# Editing a nanobody against a cyanobacterial toxin-antitoxin repressor

The target is the cytotoxic translational repressor of a toxin-antitoxin stability system from Cyanophyceae.

Target sequence: MTGSTPFSIEKSDNFQRSFKKLAKFHGTGFVELVAQVLEDLLENQYPQNSRQEPLPGKIRLPEEWTFHKLELRFSKGASGQIRLMYLVNANTYTIKLVWIYSHEQFTKRPADADLKSVIQEILDC

Starting nanobody, numbered sequentially along the chain: QLQLVESGGGLVQAGGSMRLSCAASRNIRFDPVGWHRQAPGKQRELVAKITSGGTDYADSVKGRFTISRDNTKNTVYLQMNSLKVEDTAVYYCAATDFLTGDEYWGQGTQVTVSS

The two are predicted to dock like this:
Amino acid sequence: MTGSTPFSIEKSDNFQRSFKKLAKFHGTGFVELVAQVLEDLLENQYPQNSRQEPLPGKIRLPEEWTFHKLELRFSKGASGQIRLMYLVNANTYTIKLVWIYSHEQFTKRPADADLKSVIQEILDC
Amino acid sequence: QLQLVESGGGLVQAGGSMRLSCAASRNIRFDPVGWHRQAPGKQRELVAKITSGGTDYADSVKGRFTISRDNTKNTVYLQMNSLKVEDTAVYYCAATDFLTGDEYWGQGTQVTVSS
Repeated sequence: MTGSTPFSIEKSDNFQRSFKKLAKFHGTGFVELVAQVLEDLLENQYPQNSRQEPLPGKIRLPEEWTFHKLELRFSKGASGQIRLMYLVNANTYTIKLVWIYSHEQFTKRPADADLKSVIQEILDC
Repeated sequence: QLQLVESGGGLVQAGGSMRLSCAASRNIRFDPVGWHRQAPGKQRELVAKITSGGTDYADSVKGRFTISRDNTKNTVYLQMNSLKVEDTAVYYCAATDFLTGDEYWGQGTQVTVSS
């Protein structure tokens, strides 16, 4: 049994929209996978399949926030290669979900202008 | 799928206390959970809600009822103090799946407050 963790997870409107697109495409197995990933993220905010991700454009994050991308494999092919982008504040024990997408939707990641806008909205900067 | 089972209801005298439990079939650590009640002849009403952002209460129960969560037991509690006859109702636990938005309800537990 995993013990309690002080961390909490918040989702943005953009995460919710992006999640719904993938869930519609992949079905309930995908929902179950993501739910498990979020539980694991509460226990370990920096798993082996996650990397600190370069910021879009010239933005700077408010103090103590870092930006990360986690790799998930749901199925074979680009549509099953899933990326979860999230922000972590280790001082407030907060994870904010930014975007979830497949390599079929974006070869690398969402466009920098869109990603910048989403991050600024989430952090009010 | 999420299953919710309420327990702890029964008969209590006015002024007394009672704790309701809502046991979930999986962890619900980031799922919003609410307690609702329905008195005979009345519409179901939200009594207390717990989310990652905190707790919220109906005006009629503020200061008397406390919602809490024990994630190690997948259980949400409603501590009811200073009970009144008008608190008599069937109490239901409801949770919203954080990812899907789907809503799940328990079968309810009867609380009867006698004078």

All structures and outcomes here come from computed predictions of the interface, with no affinities measured.

## F30K

The first mutant puts lysine in place of the nanobody's F30, a CDR1 residue that rests against L38, E39 and L42 on a target helix. The modelled interface deteriorates sharply, and the starting design remains the running best.

The mutant cannot be placed reliably on the target. Lysine might look like a partner for E39, but the two leucines probably make this spot too hydrophobic for a charge.

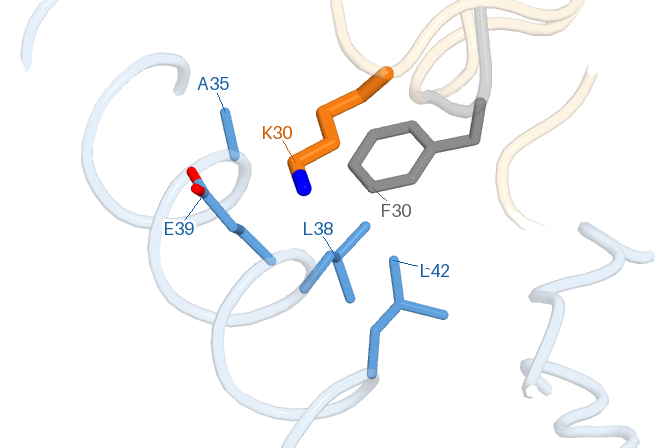
F30K beside target A35, L38, E39 and L42, with the old side chain in gray, the new one in orange and the target's residues in blue. Dashes in these pictures mark polar contacts in a single prediction; the discussion ignores those that don't recur across predictions.

## N27R

Also in CDR1, N27 lies against the target's E39 and hydrogen-bonds to it. Changing it to arginine gives a predicted gain, and N27R is carried forward.

R27 still touches E39 but now hydrogen-bonds to target Q36, while the nanobody's T100 loses contact with target V31. A long, positive hydrogen-bond donor plausibly suits this polar, acidic stretch of helix.

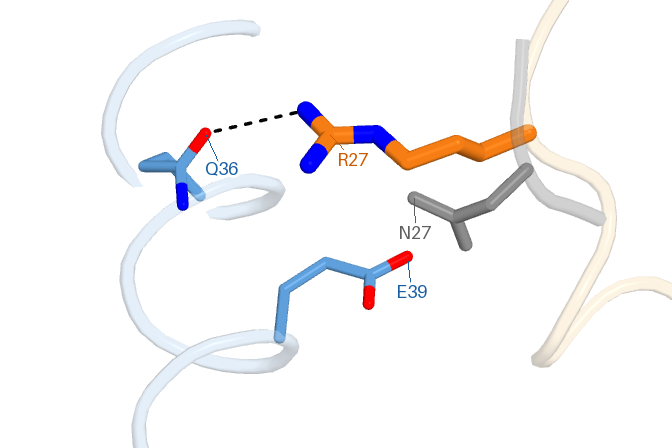
N27R with target Q36 and E39.

## L99V

This edit shortens L99 in CDR3 to valine. The leucine sits among the target's helical residues F15, F19, V34, A35 and L38, and its backbone hydrogen-bonds to Q16. The result is a large predicted loss, so leucine stays.

No dependable bound arrangement emerges. Valine is hydrophobic too, but it branches close to the backbone and probably cannot reach far enough to fill this pocket.

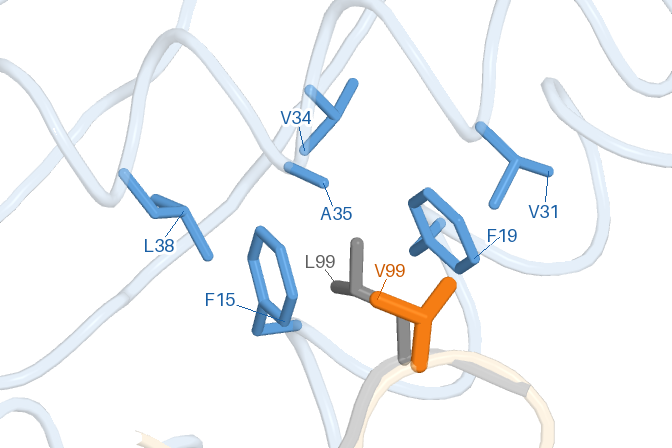
L99V laid onto the earlier design's pose, among target F15, F19, V31, V34, A35 and L38.

## S52R

In CDR2, S52 only grazes the target's S8, I9 and E10. With arginine here, the mutant is a far poorer predicted binder than the running best, and the edit is dropped.

Its placement on the target is too uncertain to show new contacts. Despite the nearby glutamate, there may simply be too little room for arginine at this edge of the interface.

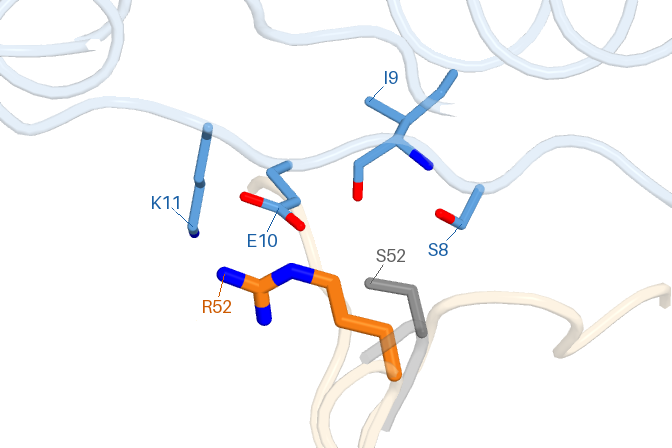
S52R near target S8, I9, E10 and K11.

## L99W

Tryptophan now replaces the nanobody's L99, which occupies the pocket lined by target F15, F19, V34, A35 and L38. The modelled interface deteriorates severely, leaving the running best unchanged.

The prediction does not settle on a convincing complex. Taken together with valine, this suggests that the pocket selects for size and shape as well as hydrophobicity.

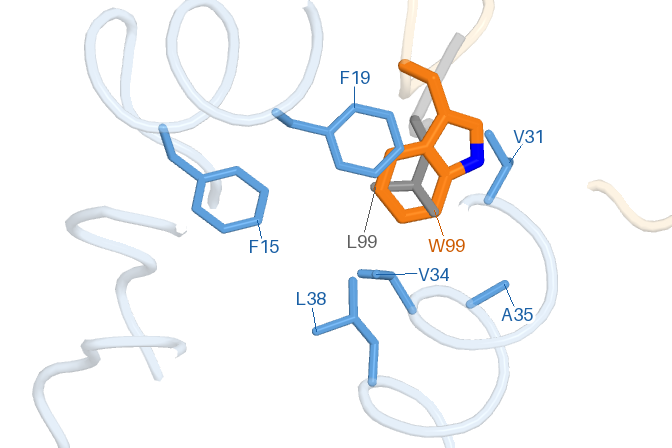
L99W among target F15, F19, V31, V34, A35 and L38.

## D102T

D102 in CDR3 has no consistent contact with the target, and this edit turns it into threonine. The modelled interface is essentially unchanged, so the running best keeps aspartate.

T102 does not engage the target either, which probably explains why removing the charge matters so little.

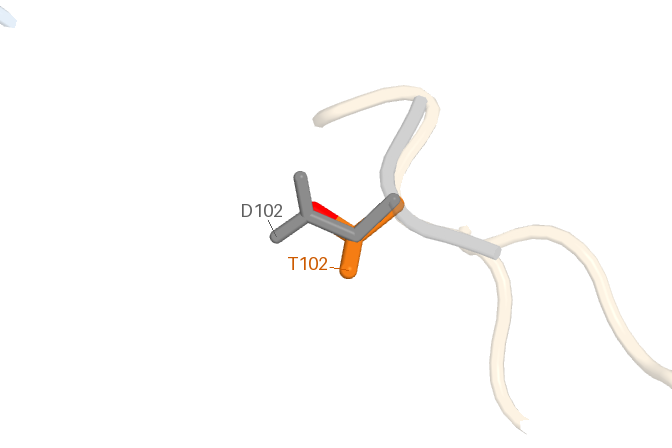
D102T, with no target residue close enough to be drawn.

## F30L

Leucine takes the place of F30, the CDR1 ring lying against target L38, E39 and L42. This mutant is a better predicted binder, and the running best now carries N27R and F30L.

L30 keeps those contacts and adds target A35, while the nanobody's R27 gains a salt bridge with E39. The smaller side chain seems to preserve the hydrophobic contact while letting CDR1 fit the helix more closely.

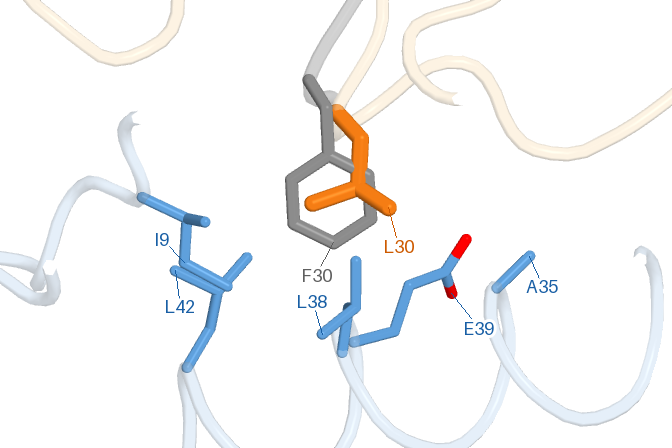
F30L with target I9, A35, L38, E39 and L42.

## L30D

The nanobody's new L30, in contact with target A35, L38, E39 and L42, is changed to aspartate. A large predicted loss follows, and L30 is retained.

No reliable binding mode is found. Aspartate is roughly leucine's shape, so charge is the likely problem: it would sit against hydrophobic side chains and close to the negative E39.

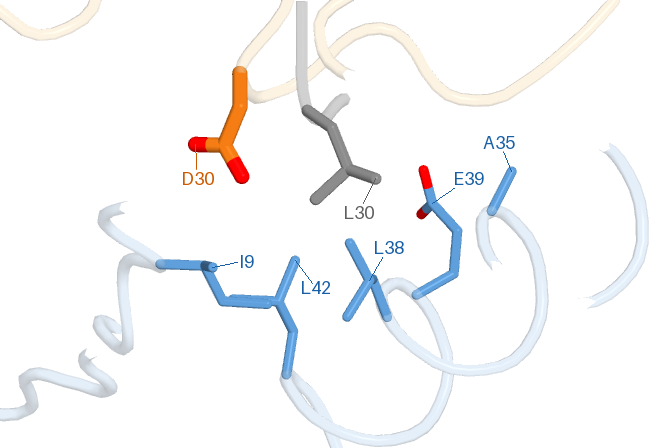
L30D with target I9, A35, L38, E39 and L42.

## L99W alongside L30

Tryptophan is tried at 99 again, now with leucine at 30. In this running best, L99 touches target F15, F19, V34 and A35, with its backbone bonded to Q16. The mutant is a poorer predicted binder and is set aside.

This time the contacts can be read. W99 keeps them all and adds target V31 and L38, and the nanobody's S52 meets target L42. Touching more residues does not guarantee a better fit. The bulky ring may sit awkwardly, although the contacts alone do not explain the loss.

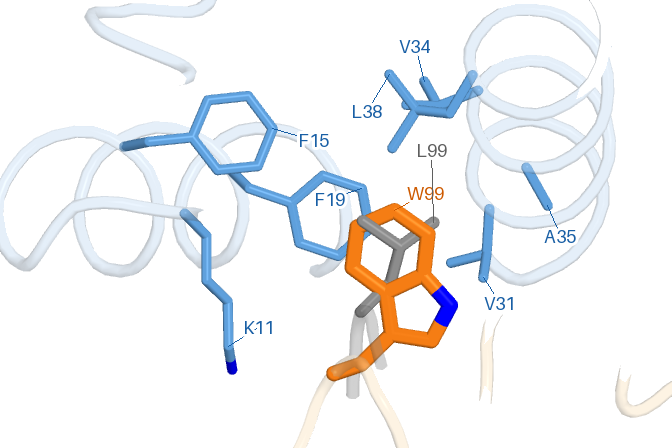
L99W with target K11, F15, F19, V31, V34, A35 and L38.

## L30Y

This edit puts tyrosine where the nanobody's L30 meets target A35, L38, E39 and L42. The modelled interface deteriorates greatly, so leucine stays.

The mutant has no trustworthy position on the target. Since phenylalanine was accommodated here, tyrosine's hydroxyl is the likely trouble, adding length and polarity in a tight, mostly hydrophobic space.

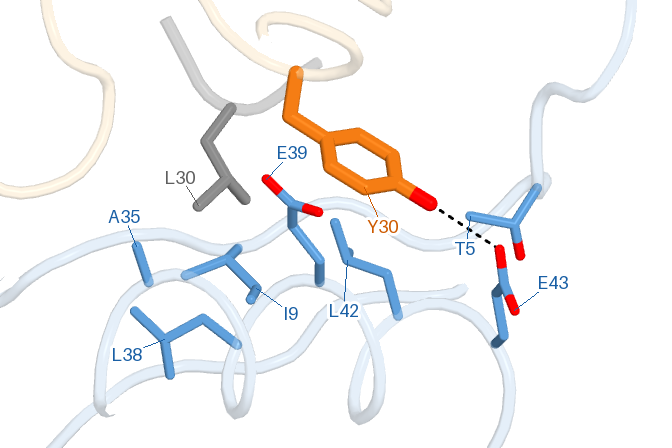
L30Y with target residues including I9, A35, L38, E39, L42 and E43.

## D97G

D97 in CDR3 makes no lasting contact with the target, and changing it to glycine removes its side chain altogether. The modelled interface improves, and D97G joins N27R and F30L in the running best.

G97 makes no lasting contact either, but the nanobody shifts on the target. Its R27 trades the salt bridge with E39 for one with D40 and gains a hydrogen bond to the backbone of Q36. The backbone of its R29 now bonds to target E39, while L30 loses its packing against that residue.

The effect appears to be indirect. Glycine may let the loop adopt a new shape, or losing a negative charge may help near an acidic surface. This mutant cannot separate the two.

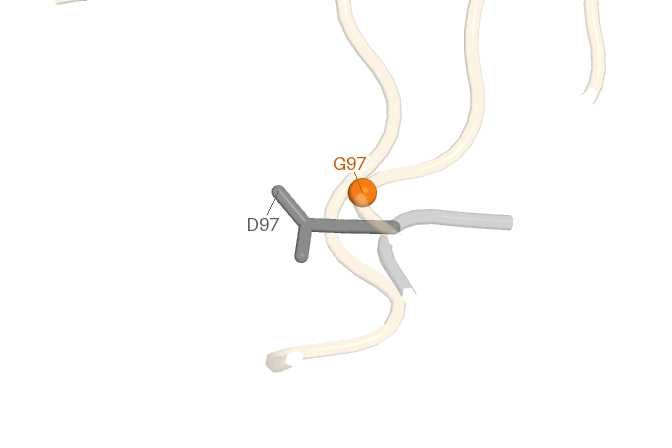
D97G, with no target residue near enough to show.

## T51S

Serine replaces T51, a CDR2 residue with no stable target contact. There is no appreciable predicted gain or loss, and threonine is kept.

S51 also stays out of the interface, so the missing methyl group probably has little to contribute there.

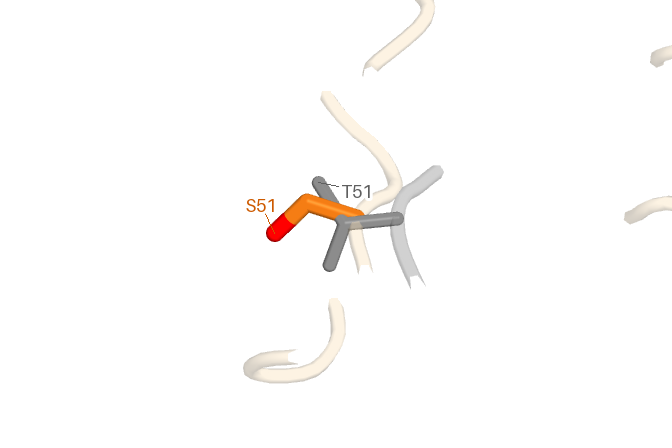
T51S, with no target residue within drawing range.

## R27Y

The nanobody's R27 now hydrogen-bonds to target Q36, including its backbone, lies against E39 and forms a salt bridge with D40. Exchanging it for tyrosine brings a predicted loss, so arginine remains.

Y27 keeps only the contact with E39, which the nanobody's L30 also packs against again. The ring apparently cannot make up for arginine's charge and hydrogen bonds.

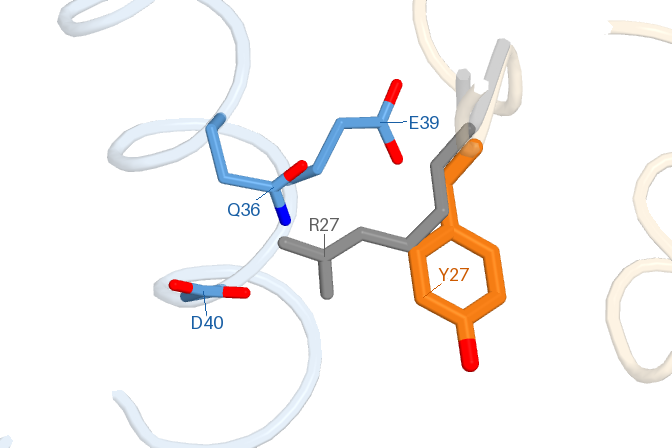
R27Y beside target Q36, E39 and D40.

## D102T alongside G97

The D102T edit returns in a running best that has since gained L30 and G97, with D102 still lacking a steady partner on the target. Predicted binding stays about the same, and the edit is not adopted.

T102 again finds no partner, suggesting that this swap matters little in either pose.

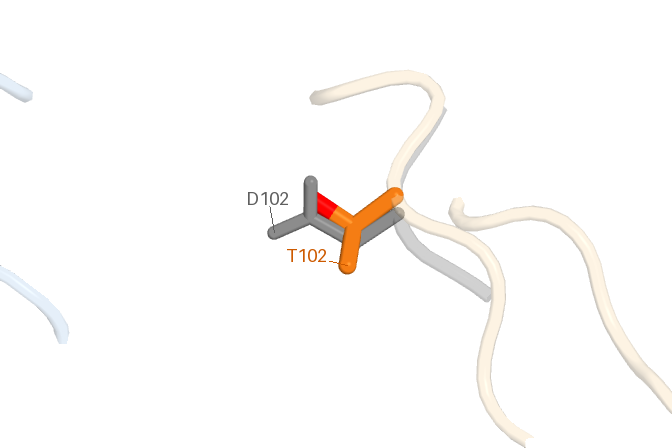
D102T in the G97 background, with no target residue close enough to appear.

## T100F

In the running best, T100 of CDR3 is back in contact with target V31. Enlarging it to phenylalanine makes a poorer predicted binder, and threonine stays.

F100 reaches target F19, K20 and A23 as well as V31, and the nanobody's L30 regains its packing against E39. These added contacts do not account for the loss, though fitting a large ring next to L99 might strain the loop.

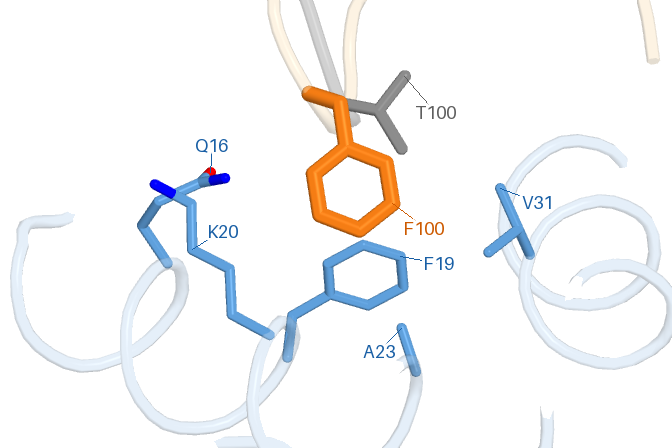
T100F with target Q16, F19, K20, A23 and V31.

## R26E

This edit reverses the charge of R26, a CDR1 residue that leans on target Q36. The predicted loss is large, and the running best keeps arginine.

E26 has no persistent target contact, and the nanobody shifts. Its L30 packs against E39 again, but R27 loses its bonds to target D40 and the Q36 backbone, and R29 loses its backbone bond to E39. Repulsion from the acidic helix is a plausible reason for the disruption spreading along CDR1.

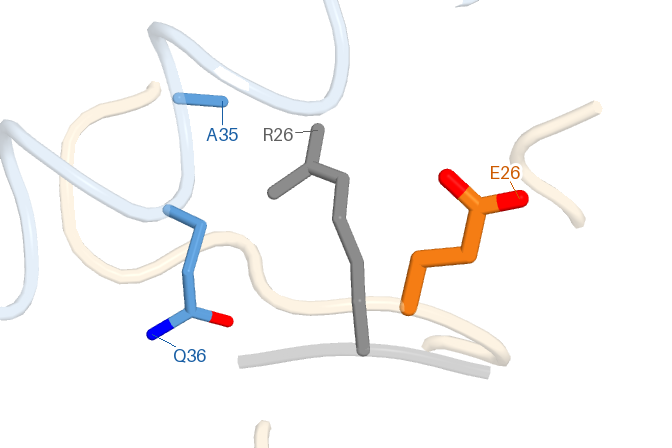
R26E near target A35 and Q36.

## L30F

This mutant restores the original phenylalanine at 30, where leucine now touches target I9, L38 and L42 and makes a backbone hydrogen bond to E39. The modelled interface deteriorates markedly, so L30 is kept.

F30 contacts L38, E39 and L42 but lacks the I9 contact and the backbone bond. The nanobody's R27 also loses its bonds to D40 and the Q36 backbone, and R29 its backbone bond to E39. The larger ring probably keeps CDR1 from seating closely enough to form that network.

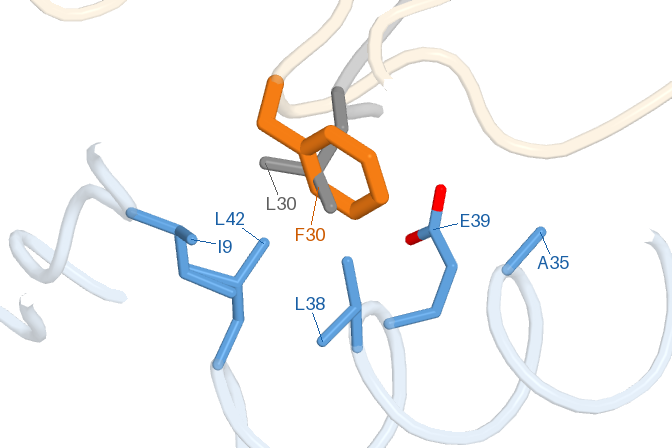
L30F with target I9, A35, L38, E39 and L42.

## F98Y

F98 in CDR3 lies against the target's strand residues I9 and K11 and helical L38, with a backbone hydrogen bond to K11. Changing it to tyrosine leaves the modelled interface about level with the running best, which retains phenylalanine.

Y98 preserves those contacts and adds a hydrogen bond to the backbone of I9, while the nanobody's R26 gains a salt bridge with target E32. The new polar bonds may only repay the cost of taking those groups out of water.

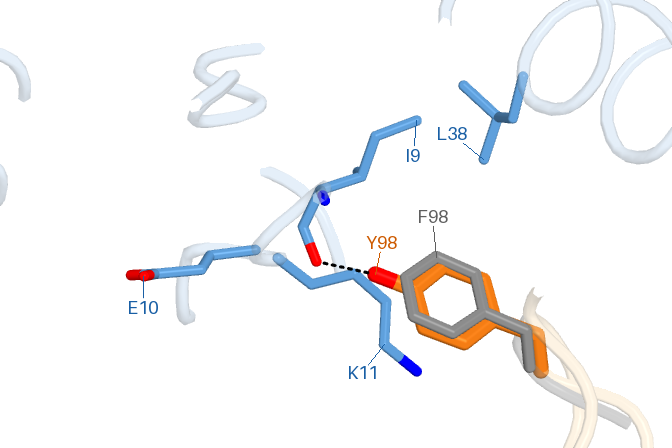
F98Y with target I9, E10, K11 and L38.

## N27R, F30L and D97G together

The overall best design carries N27R, F30L and D97G. It is a far better predicted binder than the starting nanobody, and its interface is modelled with confidence.

Final sequence: QLQLVESGGGLVQAGGSMRLSCAASRRIRLDPVGWHRQAPGKQRELVAKITSGGTDYADSVKGRFTISRDNTKNTVYLQMNSLKVEDTAVYYCAATGFLTGDEYWGQGTQVTVSS

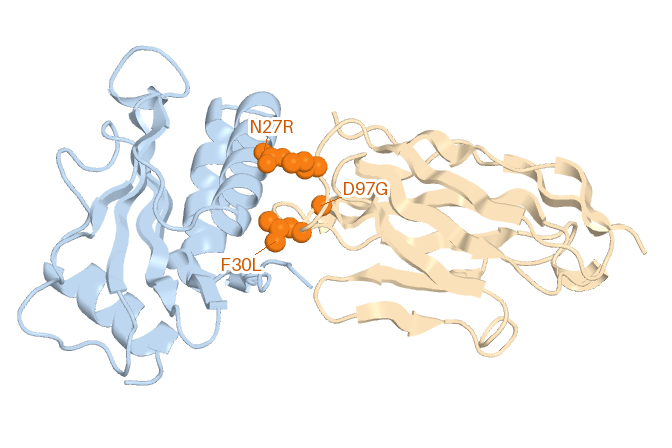
The whole final complex, with the target in pale blue, the nanobody in pale orange and the side chains that differ from the start as orange spheres.

## What this target wants from a binder

The predictions favor a closely fitted hydrophobic core built from nanobody positions 30, 98 and 99. Leucine at 30 meets target I9, L38 and L42, and leucine at 99 fills the pocket of F15, F19, V34, A35 and L38. Position 98 takes either phenylalanine or tyrosine against I9, K11 and L38. All three also form backbone hydrogen bonds with the target.

Beside that core, the predictions favor a positive CDR1 facing the acidic helix: R26 against target Q36, R27 bonded to Q36 and D40, and R29, which was never edited, paired with E43. Glycine is preferred over aspartate at 97, apparently for its effect on the pose, while the swaps tried at 51 and 102 make little difference.

The edits to avoid, by these predictions, are charged or aromatic residues at 30, valine or tryptophan at 99, glutamate at 26, tyrosine at 27, arginine at 52 and phenylalanine at 100. Side chains that fit their sites and preserve the polar bonds of CDR1 fare better than bulkier ones that merely touch more of the target.